Designing a helical binder for holo-[acyl-carrier-protein] synthase

An exposed stretch of β-strands poses a mixed chemical problem. Its nonpolar side chains favor burial, while the charged groups and backbone atoms among them need new partners once a binder displaces their water. Holo-[acyl-carrier-protein] synthase from Planctomycetota presents such a site to an 82-residue helical minibinder. All structures and changes in binding described here come from computation, not from measurement.

Target sequence: MEIIAHGIDLVDCPRIAKMLDDHGQRFLDRVFTPAEQAYARSHKKNMVEKLSGRFAAKEAILKLIGTGWRGKIAWTDIEVINNDLGQPQVTLCGEVKEHATRMGITAVSVSITHAADFAIASAVAITHK

Starting binder: HFSFEELSRFIRRKKRQIEALLLAMATVDPEVVERAIRESGLTDEEFEMMGEIAAEMARKGNERQERGLEIYLEAYRKHRAQ

A model of the two together, with the target as the first chain:
């Protein structure tokens, strides 16, 4: 098992709140999967914090892939859902999964933390060769 | 020991430098971290705030993030002693 790429992103939580205020459900549907939206809503008082964490995680992962937000890549092709232990788990599909596969990536691991009014995500790409 | 407002202002003003330092720590390579510290242009107070951010990430992270934090703290100690 070897780490072959790394991505970091810091997201201003008030910016996410503003996008939600300005665009509502359209913003949520463009960026977050139904499961991610349900998770954030279940943490009602911390909803913006949870959305900001997922947003930062998707940005960090895309930086790690190195393609940027291009053409066929959708935000929802990256899904970040916590397991029963509260650990974020990453699922890739669509074009982002195809790029990851071509890079030899077998897994992506992410950690999400918060400092002041920012969400911070660190993502690593793993190969099992 | 930094307030919400102090950290918020630091992160907002130095986002690129913070990202660069976190990326350097992720390499777990002391030379990469030492170079990132020298090139960052942060003040001593800002390096301490960076350490607080990195510590929070390591608390929720794994052994690699703990190693990165240790390397950062040692590199900062050497840098400050100059």

The target's strands supply the nonpolar I3, I8, L10, F118 and I120 and the acidic D9 and D12, with A116 and D117 in a loop and K63 on a helix. The binder's first helix runs across this surface, from F4 at the target loop to A26 at target H6. Its third helix meets target T113, and its fourth reaches target I3 and S111. Each step mutates the best design so far and is compared with it.

1. With K15A, E19D and R64L, the binder comes out far behind in the prediction. Binder K15 originally hydrogen-bonds to the backbone of target L10, E19 forms a salt bridge with target K63, and R64 rests against target I3. The variant cannot be placed reliably, perhaps because alanine cannot supply that hydrogen bond and aspartate has less reach than glutamate.

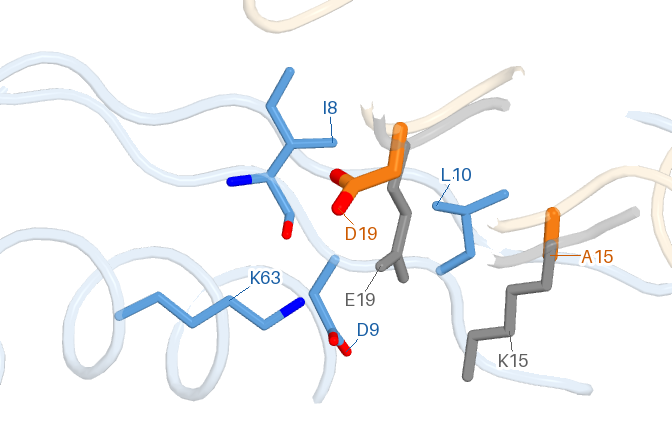
Binder mutations E19D and K15A near target I8, D9, L10 and K63, with old side chains in gray, new ones in orange and target residues in blue. Throughout, dashed lines are the polar contacts of just the one model drawn; a bond that most other predictions lack is treated as absent in the text.

2. S8T with N62D scores far below the starting design. Binder S8 hydrogen-bonds to target D117, whereas T8 only grazes that region, and the salt bridge from binder R12 to D117 also disappears. Loop position 62 has no persistent target contact in either form. Leaving D117 without these partners is a plausible cost.

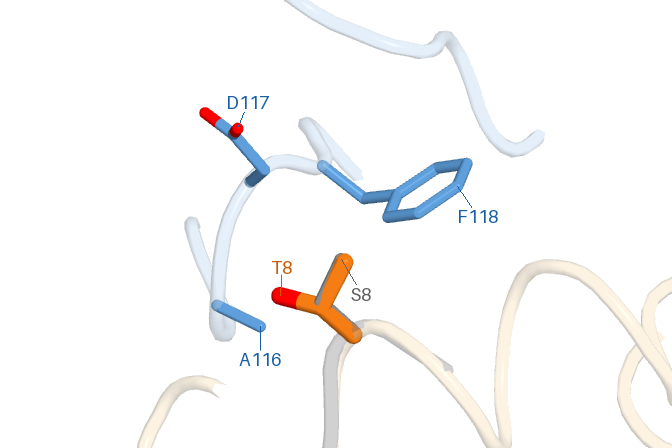
Binder mutation S8T beside target A116, D117 and F118.

3. S8T paired with A36V is computed to be unfavorable, though less severely. The same bonds to target D117 are lost, along with the contacts of binder I11 with target A115 and binder I18 with target L10. Position 36, in the second helix, stays off the interface. The shared losses at D117 suggest that T8 fits poorly in this setting.

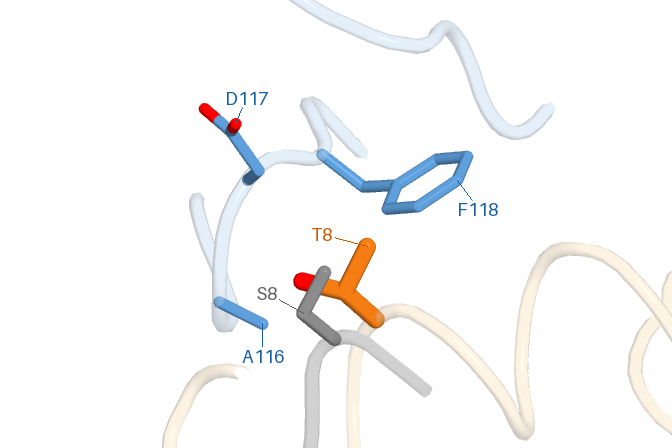
Binder mutation S8T with target A116, D117 and F118.

4. F4I and I53N sharply decrease the predicted affinity. Binder F4 lies against target A116 and D117, and I53, in the third helix, brushes target A115 and I120. The variant has no dependable binding mode. A polar asparagine may suit those nonpolar neighbors poorly, but its effect cannot be separated from the loss of the ring.

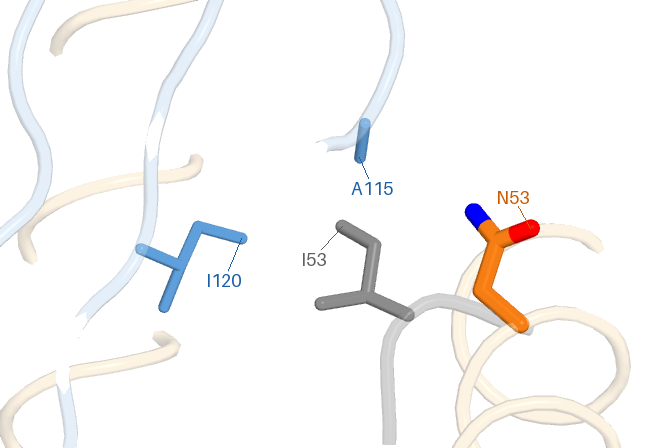
Binder mutation I53N near target A115 and I120, with the variant overlaid on the earlier design's pose.

5. The R12M, K15P variant is predicted to bind much more weakly. Binder R12 forms salt bridges with target D12 and D117, which methionine cannot do. Proline removes the lysine that bonds to the backbone of target L10, and it tends to disrupt helices. Either could explain why the binder's position becomes uncertain.

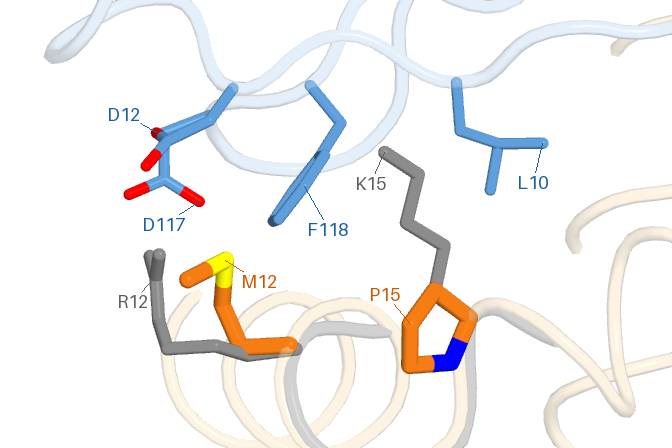
Binder mutations R12M and K15P near target L10, D12, D117 and F118, superimposed on the earlier design's pose.

6. F4W, L7I and L22Q together score far below the starting design, which remains the best so far. Binder F4 and, marginally, L7 meet target A116, while L22 covers target I8. No trustworthy complex emerges, so crowding by tryptophan and a polar glutamine against I8 are only possible explanations.

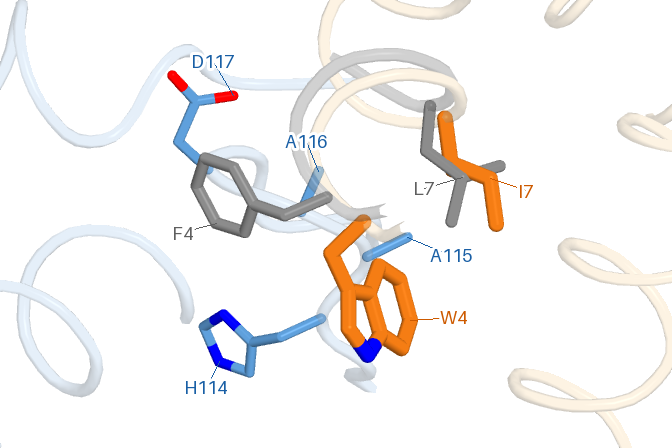
Binder mutations F4W and L7I near target H114, A115, A116 and D117, overlaid on the earlier design's pose.

7. F4K, S8T and N62D come out ahead in the prediction, and all are carried forward. Binder K4 keeps the phenylalanine's contact with target A116 and adds a salt bridge to target D117. T8 now leans on D117 and hydrogen-bonds to its backbone, although binder R12 loses its bridge to D117 and binder I11 leaves target A115. Only F4K distinguishes this variant from that of step 2, so the lysine accounts for the reversal, probably by giving D117 a new charged partner.

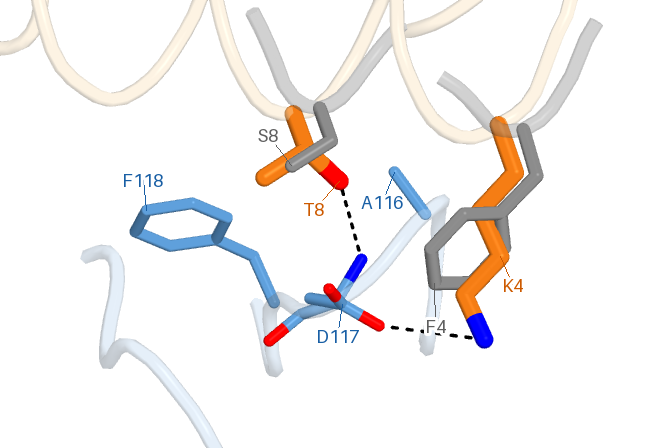
Binder mutations S8T and F4K beside target A116, D117 and F118.

8. L22I, E56Q and R64E are computed to be strongly unfavorable relative to the new best design. Binder I22 keeps target I8 and adds L10, while position 56 moves from target T113 to A115 and bonds to the A116 backbone. However, E64 gives up the arginine's contact with target I3, and binder A26 leaves target H6. The losses at this end of the site may outweigh the additions.

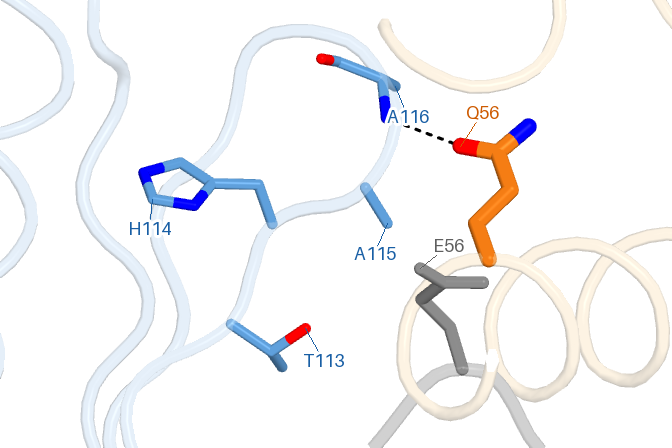
Binder mutation E56Q near target T113, H114, A115 and A116.

9. Predicted affinity falls steeply with T8R, E19N and Q65L. These replace the binder residues that bond to the target's D117 backbone, K63 and S111, respectively, and the variant finds no reliable placement. Asparagine lacks the charge for a salt bridge and leucine's side chain cannot hydrogen-bond, either of which could contribute.

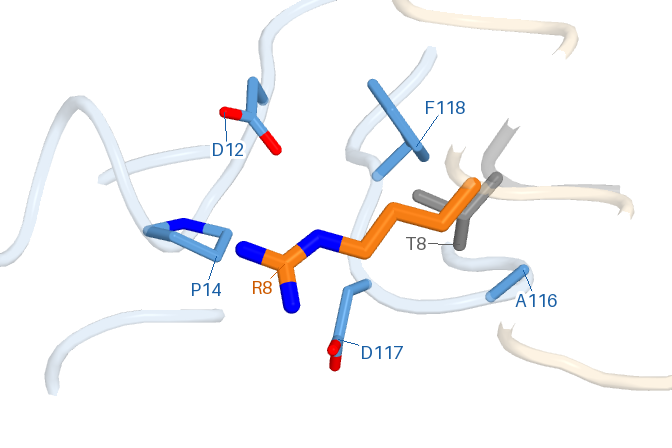
Binder mutation T8R near target D12, P14, A116, D117 and F118.

10. T8S, E19Q and A26P leave the binder far behind in the prediction. Binder S8 no longer holds target D117, Q19 retains target L10 but loses the K63 salt bridge, and P26 leaves target H6. The binder shifts, and its R64 and Q65 release target I3 and S111. Proline may distort the first helix, though its effect is not isolated.

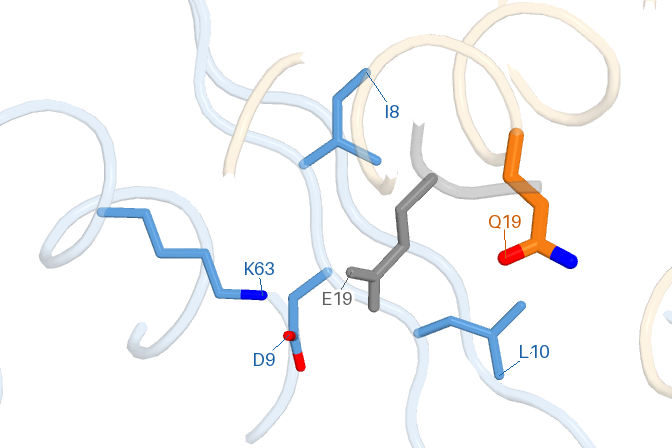
Binder mutation E19Q among target I8, D9, L10 and K63.

11. A variant with L7M, I18R and L23M is predicted to bind far more weakly. Binder L7 skims target A116, I18 rests on target L10, and L23 spans target H6, G7 and I8. The new complex is too uncertain to interpret, although a charged arginine would be an awkward cover for L10.

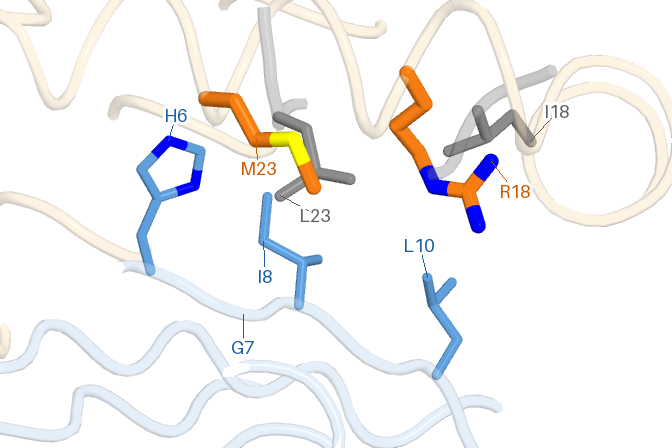
Binder mutations L23M and I18R near target H6, G7, I8 and L10.

12. T8K and I11V score well below the best design so far. Binder K8 exchanges the backbone hydrogen bond at target D117 for a salt bridge, and V11 adds target L10 to the existing F118 contact. Binder K15 gains a bridge to target D9, while binder R12 leaves F118. These contacts do not readily explain so large a decline, and they show that added salt bridges need not improve a prediction.

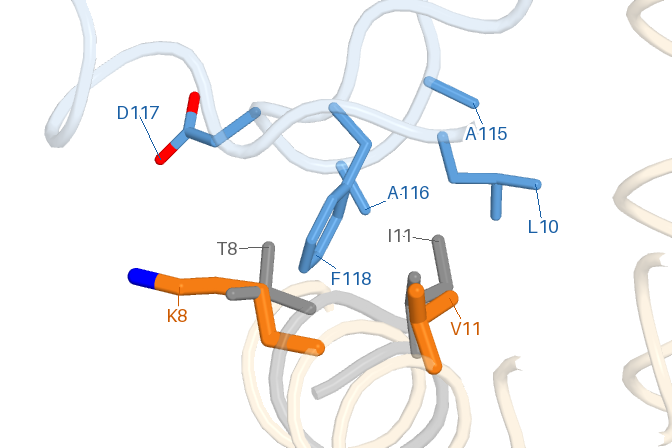
Binder mutations T8K and I11V near target L10, A115, A116, D117 and F118.

13. The combination I53F, E56W and Q65D is computed to be highly unfavorable. Binder F53 extends a marginal contact with target I120 to L10 and A115, and W56 moves from target T113 to A115 and A116. Meanwhile, D65 loses the hydrogen bond to target S111, binder T8 releases target D117, and binder A26 leaves target H6. The large rings may gain central contact at the expense of both ends.

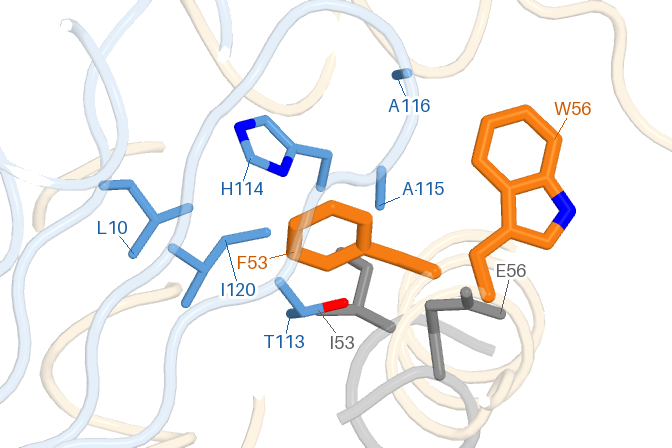
Binder mutations E56W and I53F near target L10, T113, A115, A116 and I120.

14. With I11V, L22A and E56Q, predicted affinity decreases greatly. The original binder residues contact target F118, I8 and T113, respectively, and the variant has no well-defined position. Shortening both I11 and L22 could leave gaps over the target's nonpolar side chains.

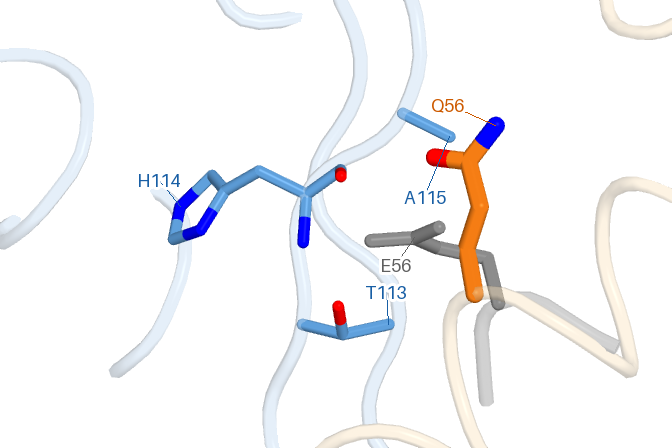
Binder mutation E56Q beside target T113, H114 and A115.

15. E19K, A26K and E56A come out far behind in the prediction. Binder E19 pairs with target K63 while lying near the like-charged D9. K19 reverses this arrangement, pairing with D9 but approaching K63, and so trades one repulsion for another. Binder K26 keeps target H6 and bonds to target S122, while A56 retains little contact with target T113. Pairing with K63 may matter more than pairing with D9, but the other mutations cloud the comparison.

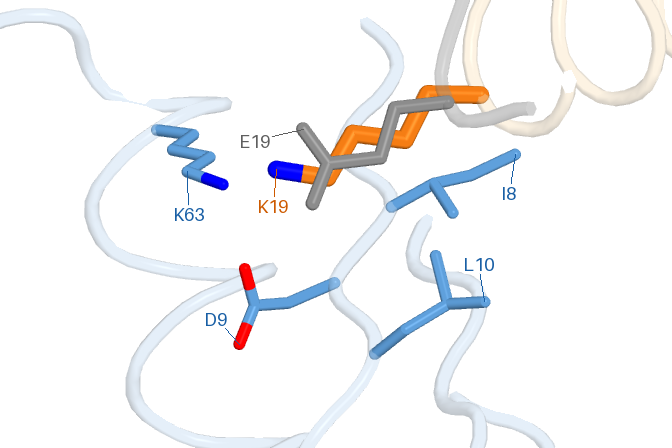
Binder mutation E19K among target I8, D9, L10 and K63.

16. I11M with I18V increases the predicted affinity, and both are kept. Where binder I11 met only target F118, M11 reaches L10, F118 and I120, and the smaller V18 maintains contact with L10. Binder E19 gains contact with target I8 and a hydrogen bond to the L10 backbone, while binder E56 leaves target T113. Flexible methionine probably fills this nonpolar patch better, though neither mutation is tested alone.

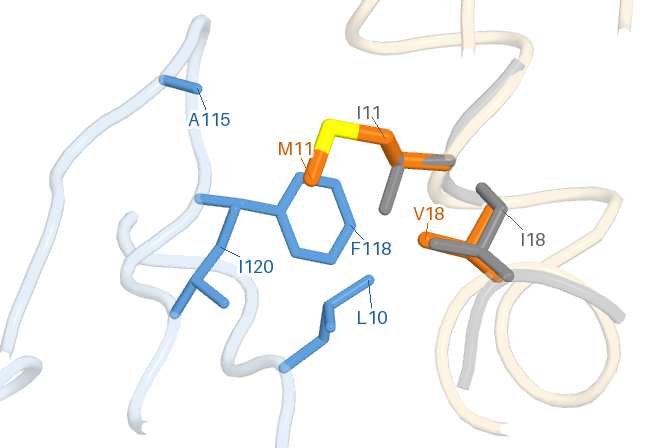
Binder mutations I11M and I18V near target L10, A115, F118 and I120.

17. L22V and L23Q score far below this updated design. Binder V22 still touches target I8, and Q23 bonds to the backbone of target H6 but loses the leucine's contact with G7. Binder E19 also leaves I8, and binder K60 loses a hydrogen bond to the target's I112 backbone. The new polar bond apparently fails to compensate for thinner nonpolar cover.

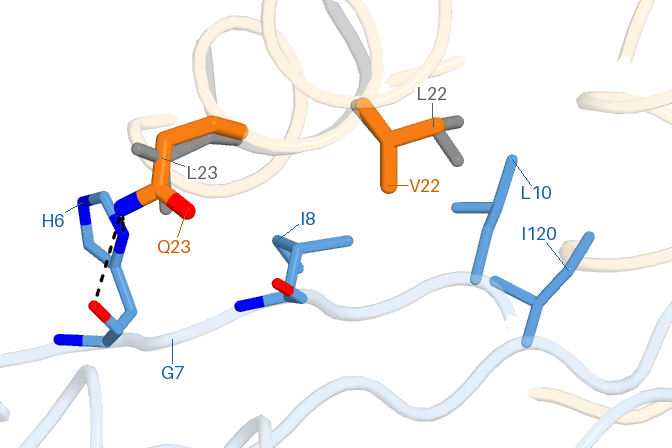
Binder mutations L23Q and L22V near target H6, G7, I8, L10 and I120.

The best design overall is that of step 16, which carries F4K, S8T, I11M, I18V and N62D. It scores far above the starting binder, and its interface is modelled with confidence.

Final binder: HFSKEELTRFMRRKKRQVEALLLAMATVDPEVVERAIRESGLTDEEFEMMGEIAAEMARKGDERQERGLEIYLEAYRKHRAQ

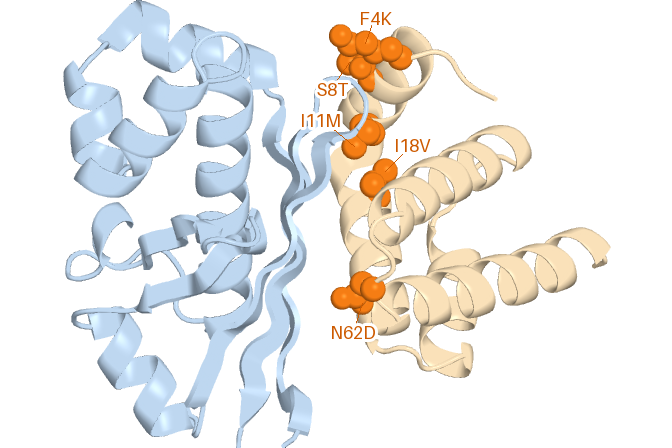
The final complex, with the target in pale blue, the binder in pale orange and side chains that differ from the start as orange spheres.

The predictions favor a first helix that is nonpolar where it crosses target I8, L10, F118 and I120, with flexible methionine at binder position 11, valine at 18, leucines at 22 and 23, and alanine at 26 beside target H6. Polar partners border this core. Binder K4 pairs with target D117, the best-supported individual gain, while T8 bonds to the D117 backbone and R12 pairs with target D12. Binder K15 and E19 engage the backbone of target L10, and E19 also pairs with target K63. The rest of the binder contributes M57 against target T113 and I120, K60 at the target's I112 backbone, R64 against target I3 and Q65 at target S111.

Because the mutations come in groups, the cautions are tentative. The predictions disfavor variants with proline in the first helix, polar or charged residues at binder positions 18, 22 and 23, large aromatic rings at 53 and 56, or replacements for E19, R64 and Q65. Above all, they favor keeping both ends of the site engaged, at target D117 and at target H6 and S111, over adding contacts in the middle at their expense.